This site asks a small helical binder to satisfy two kinds of chemistry at once. The target, a nitroreductase family deazaflavin-dependent oxidoreductase from Mycobacteriaceae, presents nonpolar helical surfaces beside strands, loops and charged side chains. Covering nonpolar groups releases water, but burying polar ones carries a cost unless they find new partners. Every structure and binding effect described here is computed rather than measured.

Target sequence: MEDQSAVDVAHPPQLLLNAVNRVLKVALKTPLGGFVGDFMLVAFTGRKTGKRYATPVSAHALDGALYVVLEAQWKYNFRDGADAQVSYRGKTSTMRGELITEPATVAGIADQIARSYSPKKAQRQMGMAFRGGAYPTLAEWEESVRRMKIAAIKLT

Starting design, a 67-residue minibinder: ESEIIKALKALIKLLKALKKQVKAYEPEDEEELVIKESLIHIITRAILAAKSELDEEEEEEARRRNQ

Modelled complex:
């Protein structure tokens, strides 16, 4: 025998995705993540699978709450609210996450977050490129929110 | 052009290529989808951080030329 036989060929992008994500998840749990201090790790239960997932996201503090601004599909696990375990700046706590999808509301949240930074820093911290390097107008935010289905998760 | 500026431009090009490859990957289940979305976010943040560093280096070089 052979041999075979069966050689399990893992798809190269999947292996890369898994490896990088595992390394980052470990780094984000350390209390010494000064470079990564603008990220948080959000752990949640997948509604379709019942499995636990964890993903690094950009953390935005606004008016005493933490926000995620995202288009990722995993956001729908927070429809009608869900608990999440949040690891941020070396502390892990359970927070309630509420998905916000109404475009004018999301645009307002994104605009407030962006304006809490300089225009240059806002682009870096939000993972977005602004036209001309200037803050988007509310109309421009709302257009992008509708087109890309950008949402917010409010963590309290 | 300084070596730092060359290195940053090369890094941005590499990160953009990596992002394109990750975006093209078709996830087979929810776990792979969450991982894919995580990587796209991280790479996007890294690209924008590298661009910010490049802009700062280019501004500094321009100041030196004007002295």
């Amino acid at each position: 025998m052979e041999d075979q036989s069966a050689v399990d060929v893992a798809h190269p992008p999947q292996l890369l995705l898994n490896a990088v994500n595992r390394v980052l998840k470990v780094a984000l749990k350390t209390p010494l993540g000064g470079f990564v201090g603008d990220f948080m790790l959000v752990a949640f239960t997948g509604r379709k699978t019942g499995k636990r997932y964890a993903t690094p996201v950009s953390a935005h503090a606004l008016d005493g709450a933490l926000y995620v601004v995202l288009e990722a599909q995993w956001k729908y696990n927070f429809r009608d609210g869900a608990d999440a375990q949040v690891s941020y700046r070396g502390k892990t706590s359970t927070m309630r996450g509420e998905l916000i999808t109404e475009p004018a509301t999301v645009a307002g949240i994104a605009d407030q977050i962006a304006r809490s930074y300089s225009p240059k820093k806002a682009q870096r911290q939000m993972g977005m490129a602004f036209r001309g390097g200037a803050y988007p107008t509310l109309a421009e935010w709302e257009e992008s929110v509708r087109r890309m289905k950008i949402a917010a998760i409010k963590l309290t | 052009e300084s070596e730092i500026i060359k290195a940053l431009k090369a890094l941005i090009k590499l990160l953009k290529a990596l992002k394109k490859q990750v975006k093209a990957y078709e996830p087979e289940d929810e776990e792979e989808l969450v991982i894919k979305e995580s990587l796209i976010h991280i790479i996007t943040r890294a690209i924008l951080a590298a661009k910010s560093e490049l802009d700062e280096e280019e501004e500094e070089e321009a100041r030196r030329r004007n002295q």

The starting design binds through its second helix, from E30 to S52. Each variant adds mutations to the current lead, the best binder up to that point, and is compared with it.

## Variant 1: L48F

Following L48F, the complex shows greatly improved predicted binding. On the binder's second helix, L48 rests against target loop residues G127 and M128, and F48 extends that contact to A129. Glycine leaves the loop's backbone exposed, which plausibly suits a broad, flat ring. Binder A49 also picks up target F35, while binder R45 loses its packing on target R124 and its hydrogen bond to Q125. This variant becomes the current lead.

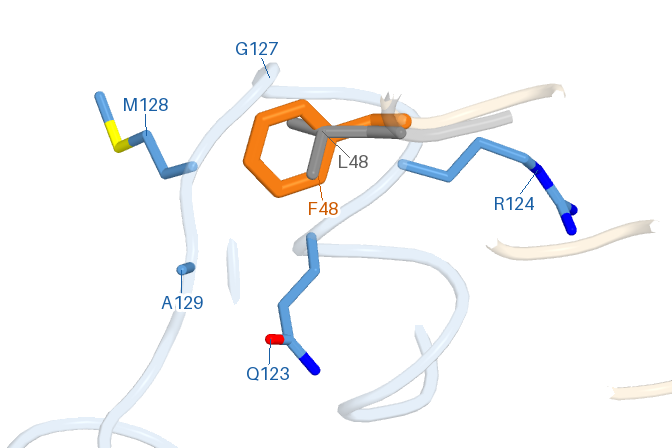
L48F beside target G127, M128 and A129, with the old side chain in gray, the new one in orange and target residues in blue. Throughout, dashed lines are the polar contacts of just the one model drawn; the discussion ignores those that don't recur across predictions.

## Variant 2: A46F

Variant A46F shows essentially no change in predicted affinity. A46, also on the second helix, only grazes target F35, whereas phenylalanine packs against it. The added aromatic contact brings no evident benefit in this setting, and the mutation is not kept.

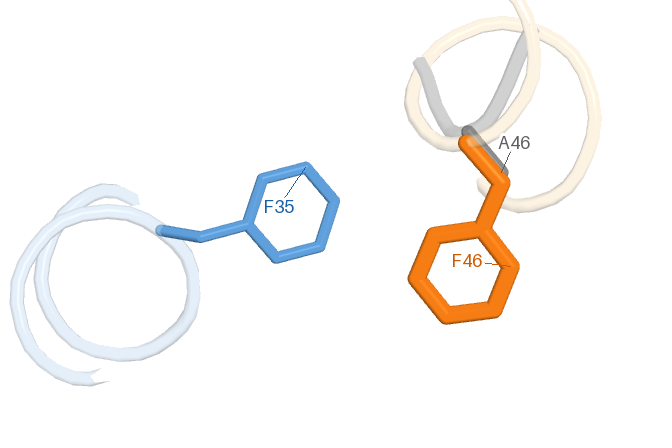
A46F near target F35, with the old binder laid onto the new pose.

## Variant 3: H41M

The binder with H41M is expected to bind much less tightly than the current lead. H41, midway along the second helix, touches target V57 and hydrogen-bonds to both the backbone and side chain of S58. Methionine contacts target F39, P56 and V57 but makes neither bond, and binder A49 trades target F35 for R124. Nonpolar contact seems a poor substitute for satisfying this strand's polar groups. H41 stays.

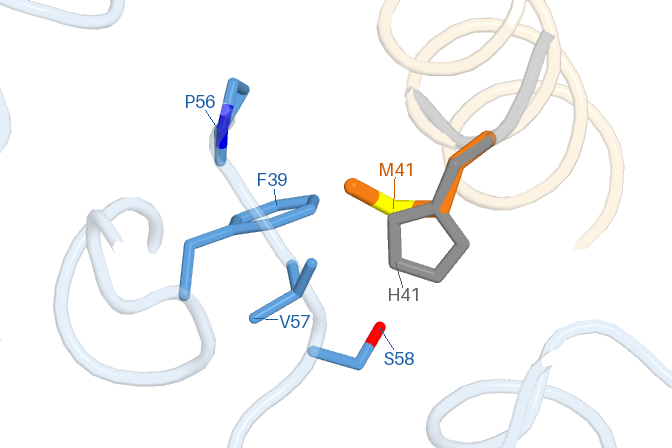
H41M among target F39, P56, V57 and S58.

## Variant 4: L14Y and E32Q

Predicted binding improves after L14Y and E32Q. Neither original residue has a steady target contact. In a shifted pose, Y14 on the binder's first helix reaches target V26, while Q32 on the second brushes target P12. The larger ring may help bring the first helix into the interface, although the removal of a charge at 32 could matter too. Both mutations enter the current lead.

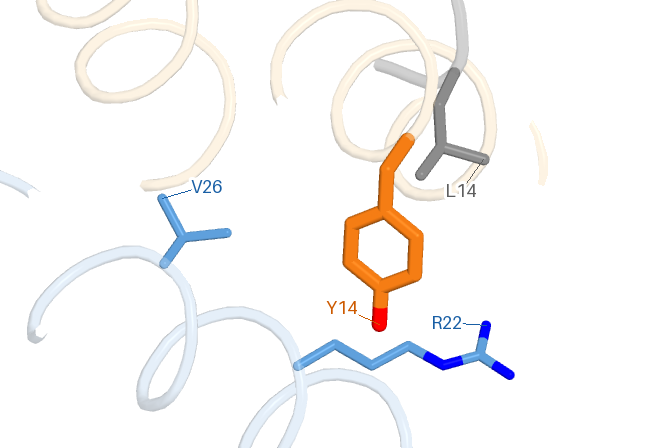
L14Y near target R22 and V26.

## Variant 5: H41F, R45K and A46F

With H41F, R45K and A46F together, the binder is modelled as looser than the current lead. F41 lies against target F39 and P56 through S58, without histidine's hydrogen bonds. K45 still bonds to target S58 and the R124 backbone, and adds the Q125 backbone, but lacks arginine's salt bridge to D38. The pose moves, placing F46 against target L24, A27 and V36. The lost polar interactions may outweigh the new packing, though no single mutation can be blamed. None is kept.

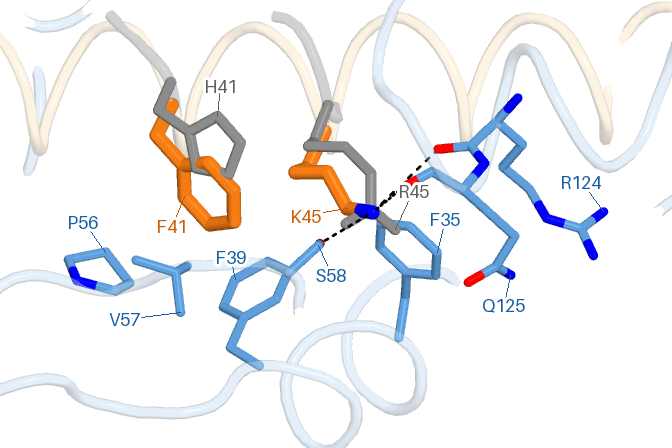
R45K and H41F with target F35, F39, P56, V57, S58, R124 and Q125.

## Variant 6: Y25I and H41F

Following Y25I and H41F, the complex shows impaired predicted binding. In the loop between the binder's helices, Y25 contacts target P12 and L15; in the shifted pose, I25 contacts P13 instead. F41 again gives up the hydrogen bonds to target S58, and binder R45 loses its links to target D38, R124 and Q125. Disruption of this polar cluster is a likely cause, but the loop's share is unknown. The current lead stands.

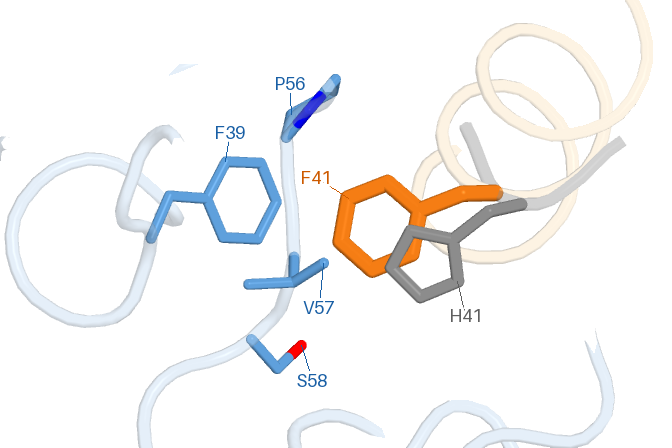
H41F against target F39, P56, V57 and S58.

## Variant 7: L11M and E53R

Variant L11M with E53R has about the same computed affinity as the current lead. On the first helix, M11 preserves leucine's contact with target V26 and adds T30. On the second, R53 hydrogen-bonds to the backbone of target P31, which E53 simply touches. These flexible side chains may gain too little to repay the cost of holding them still. Neither is carried forward.

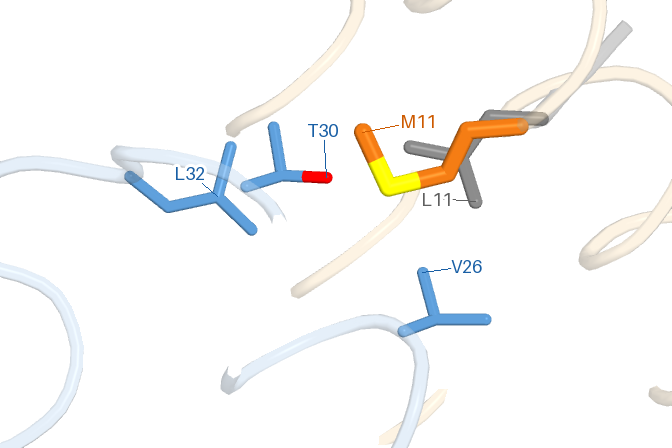
L11M near target V26, T30 and L32.

## Variant 8: E37K

The binder with E37K is predicted to bind far more weakly, and no reliable pose emerges. E37, on the second helix, nestles against target A72, Q73 and W74 and hydrogen-bonds to the backbone of the latter two. Backbone NH groups at the start of a helix are natural partners for a carboxylate. Lysine reverses the charge and cannot accept those bonds, which probably explains the loss. E37 stays.

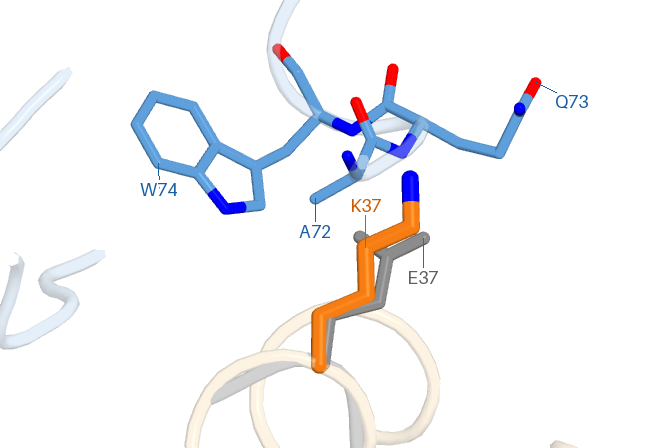
E37K near target A72, Q73 and W74, with the variant laid onto the earlier design's pose.

## Variant 9: R45K

Predicted binding deteriorates sharply after R45K alone. Binder R45 lies against target F35, F39 and Q125 while linking D38, S58 and the R124 backbone. Lysine keeps the packing and the S58 bond, but loses the D38 salt bridge and moves its backbone bond to Q125. Positive charge is apparently not enough, since arginine's flat guanidinium group can span partners that a compact amine cannot. The loss is larger than in variant 5, which also contains R45K, so the effects need not simply add. R45 stays.

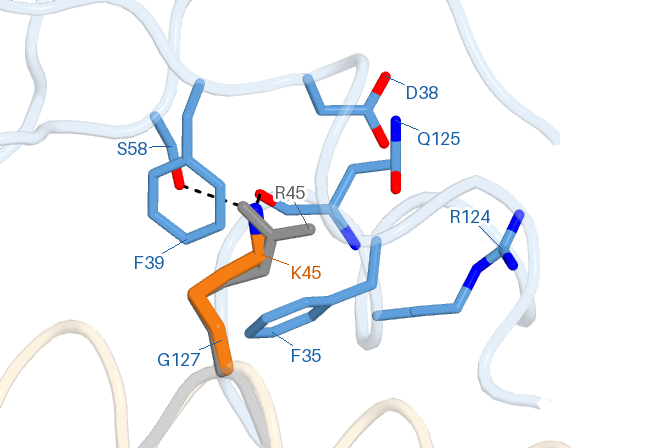
R45K among target F35, D38, F39, S58, R124, Q125 and G127.

## Variant 10: Q21E, A49G and S52D

Combining Q21E, A49G and S52D gives a looser predicted binder than the current lead. On the first helix, E21 touches target L15 in place of glutamine's hydrogen bond to R22. On the second, G49 loses alanine's contact with target F35, and glycine generally destabilizes helices. D52 forms salt bridges to target K120 and R124, where serine only skims R124, but binder E59 loses its own bridge to K120. The new charge pairing may therefore partly replace an existing one. All three mutations are set aside.

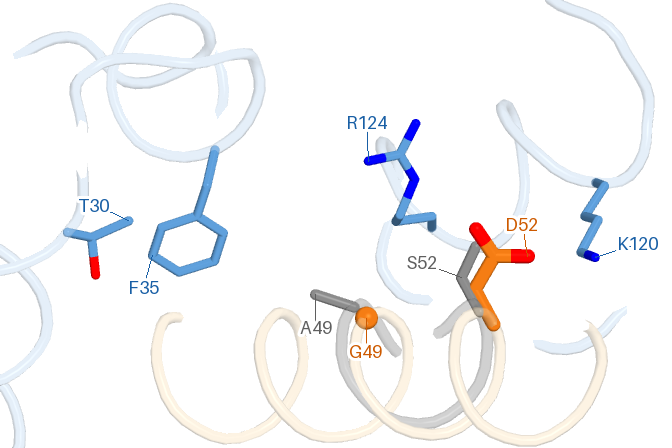
S52D and A49G with target T30, F35, K120 and R124.

## Variant 11: Q21L

Following Q21L, the complex shows largely unchanged predicted binding. Leucine drops the hydrogen bond to target R22 and finds no steady partner. The pose adjusts, with binder Y25 reaching target P13, Q32 bonding to target Q14 and L39 touching target L17. Either the original bond is worth little or these contacts compensate. Q21 remains.

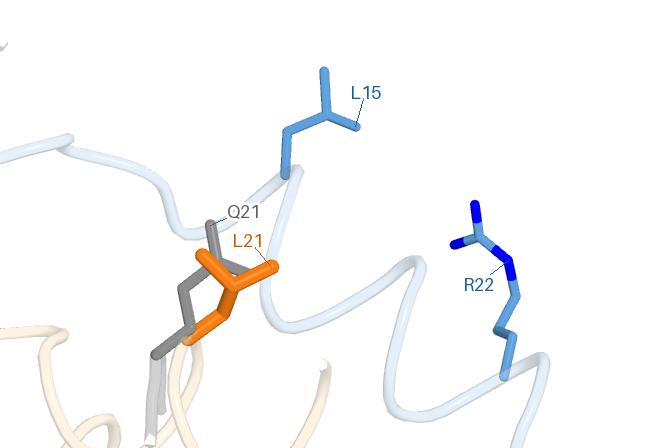
Q21L near target L15 and R22.

## Variant 12: R45V

Variant R45V shows a large loss in predicted affinity. Short, nonpolar valine retains only target F39, abandoning the polar links to D38, S58 and R124. The pose shifts and binder Y25 and Q32 find new contacts near the target's N-terminus, apparently without making up the deficit. The mutation is dropped.

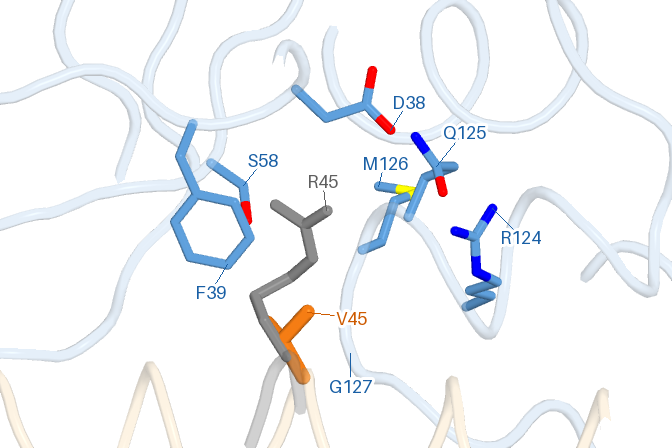
R45V with target D38, F39, S58, R124, Q125, M126 and G127.

## Variant 13: H41F, S52D and E53R

The binder with H41F, S52D and E53R is expected to bind less tightly than the current lead. D52 pairs with target R124 and R53 bonds to the target P31 backbone. F41, however, lacks the hydrogen bonds to target S58, and the salt bridges from binder R45 to target D38 and binder E59 to target K120 disappear. H41F is not isolated here, but the result fits the pattern that every variant lacking H41 is predicted to bind worse. Nothing is carried forward.

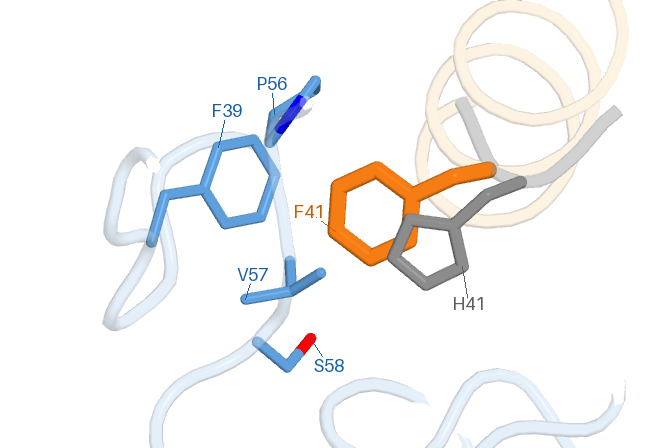
H41F beside target F39, P56, V57 and S58.

## Variant 14: R45E

Predicted binding falls steeply after R45E, and the complex cannot be modelled with confidence. Glutamate would bring negative charge toward target D38, and it cannot donate a hydrogen bond to the R124 backbone carbonyl as arginine does. Repulsion and lost bonds are plausible causes, although there is no dependable pose to inspect. The current lead keeps R45.

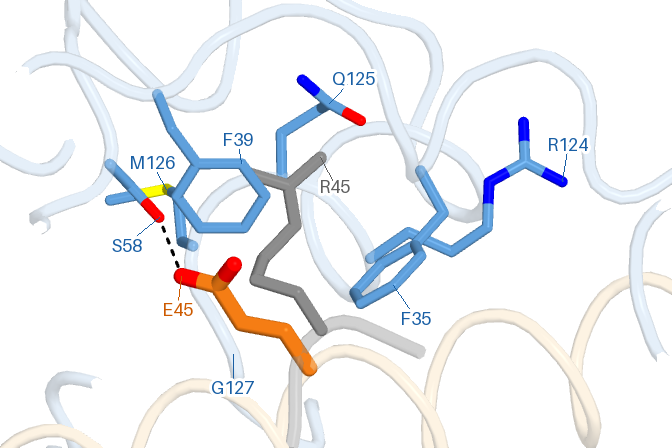
R45E with target F35, F39, S58, R124, Q125, M126 and G127.

## Variant 15: Y25I, I35L and A46F

With Y25I, I35L and A46F, the binder is modelled as tighter than the current lead. In the loop, I25 keeps tyrosine's contacts with target P12 and L15 and adds L16. On the second helix, L35 reaches target V20 as well as L16. F46 settles against target V26, A27 and L32, whereas alanine only skims F35. Binder R45 loses contact with target F35, but the polar cluster survives.

All three mutations extend nonpolar packing along the target's N-terminal helical region, a plausible source of the gain. Credit belongs to the set: A46F alone is neutral on an earlier lead, and Y25I paired with H41F fares worse. This variant becomes the current lead.

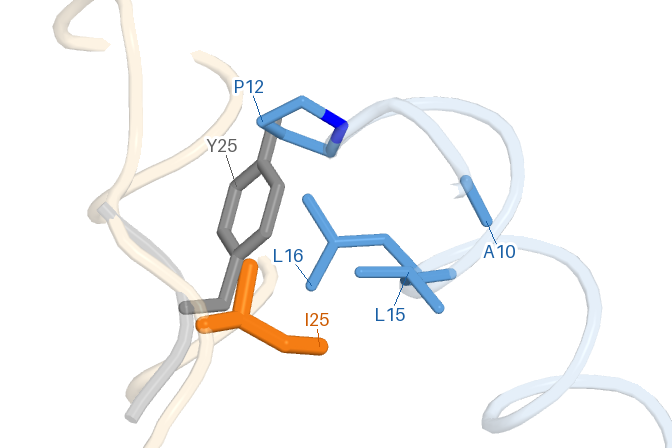
Y25I near target A10, P12, L15 and L16.

## Variant 16: V22P

Following V22P, the complex shows weaker predicted binding. Both residues only graze target A19 from late in the binder's first helix. Proline lacks a backbone NH and may distort that helix, consistent with binder Y14 losing its hydrogen bond to target R22 and L18 losing contact with target A19. Binder E30 gains a bond to target N77, but the net result leaves V22 in place.

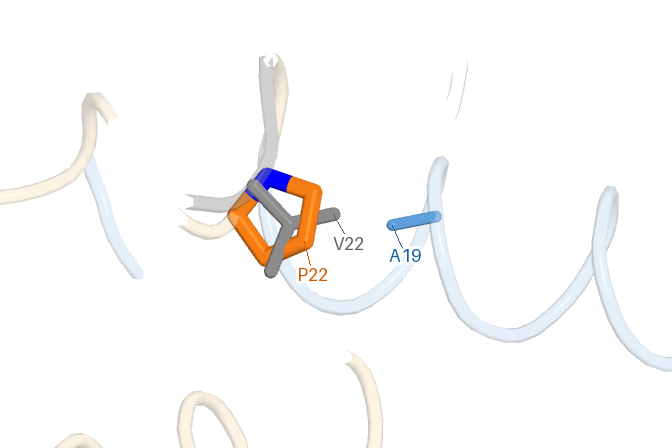
V22P beside target A19.

## Variant 17: Y14L and I25Y

Variant Y14L with I25Y, which restores two starting residues, shows a large drop in predicted affinity. Y14 packs against target R22 and V26 and hydrogen-bonds to R22, whereas leucine touches only V23. Y25 contacts target P13 instead of isoleucine's P12, L15 and L16. Binder L11, L15 and L18 also lose contacts, suggesting that the first helix sits less well. The two effects cannot be separated, and both Y14 and I25 stay.

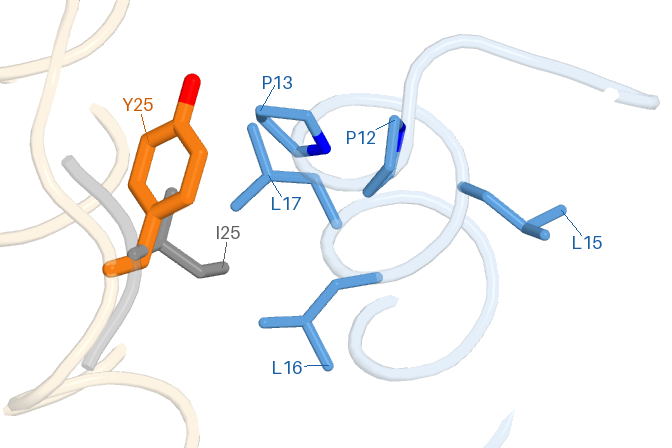
I25Y near target P12, P13, L15, L16 and L17.

## Variant 18: L15M and R45Y

The binder with L15M and R45Y is predicted to bind less tightly than the current lead. On the first helix, M15 contacts target L32 instead of V26. Y45 packs against target F35 and F39 and hydrogen-bonds to D38 and Q125, but lacks the salt bridge and the bonds to S58 and the R124 backbone. Tyrosine may partly reproduce arginine's reach and flat shape, though the accompanying mutation clouds that comparison. Neither is kept.

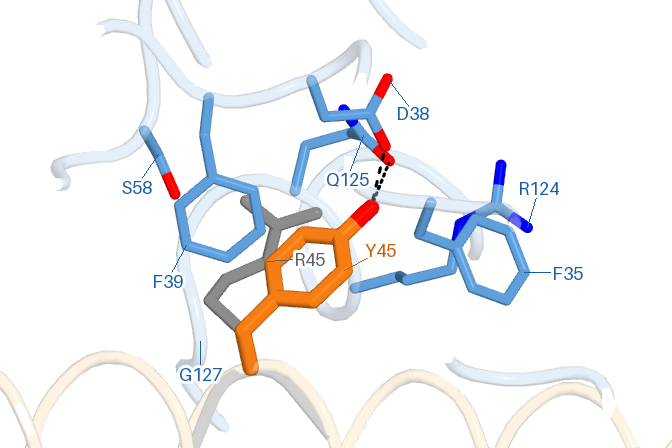
R45Y among target F35, D38, F39, S58, R124, Q125 and G127.

## Variant 19: L39M, I43R and F48I

Predicted binding deteriorates greatly after L39M, I43R and F48I, all on the second helix. The pose shifts, and M39 contacts target L15 and L16 instead of A19 and V20. R43 puts a charge where isoleucine meets nonpolar target V23 and finds no steady partner. I48 retains target G127 but loses M128 and A129, in keeping with the earlier advantage of a ring here. Binder L11 and Y14 also lose interactions. Any of the mutations could contribute, and none is retained.

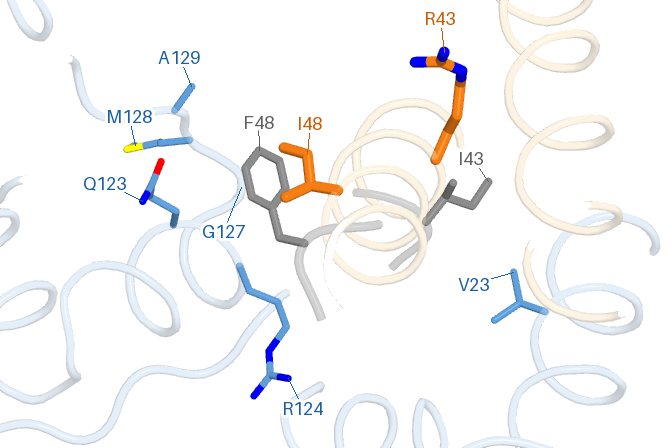
F48I and I43R with target V23, Q123, R124, G127, M128 and A129.

## What this target wants

The best design overall is variant 15, carrying L14Y, Y25I, E32Q, I35L, A46F and L48F. It has a confidently modelled interface and is predicted to bind far better than the starting design.

Final sequence: ESEIIKALKALIKYLKALKKQVKAIEPEDEEQLVLKESLIHIITRFIFAAKSELDEEEEEEARRRNQ

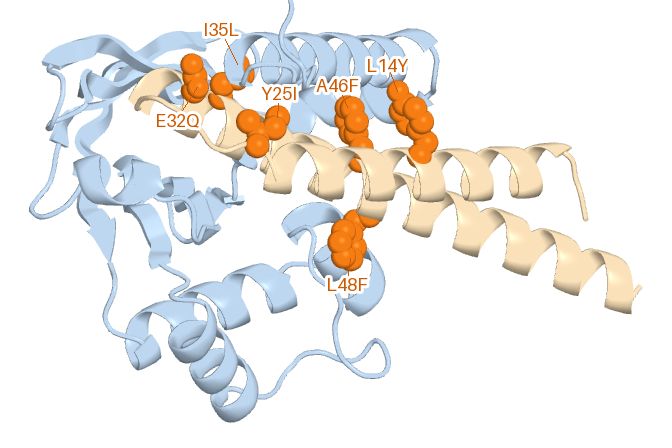
The whole final complex, with the target in pale blue, the binder in pale orange and side chains that differ from the start as orange spheres.

The predictions favor precise polar anchors on the binder's second helix: a carboxylate at 37 for the backbone of target Q73 and W74, histidine at 41 for target S58, and arginine at 45 to link target D38, S58 and R124. Binder E30 and S38 also hydrogen-bond to the target, but are never varied.

Around these anchors, the predictions favor well-fitted nonpolar side chains. The clearest single gain is phenylalanine at 48, against target G127 to A129. Binder Y14, I25, L35 and F46, together with Q32, engage the target's N-terminal helical region, although their support comes from combinations. Binder L39 and I43 cover the same nonpolar face.

The predictions argue against reversing the charge at 37 or 45, substituting even lysine for R45, trading the hydrogen bonds of H41 for bulk, or putting proline at 22. Variants with glycine at 49, aspartate at 52 or arginine at 43 also fare worse, though always alongside other mutations. Extra contacts appear most useful when the polar anchors remain intact.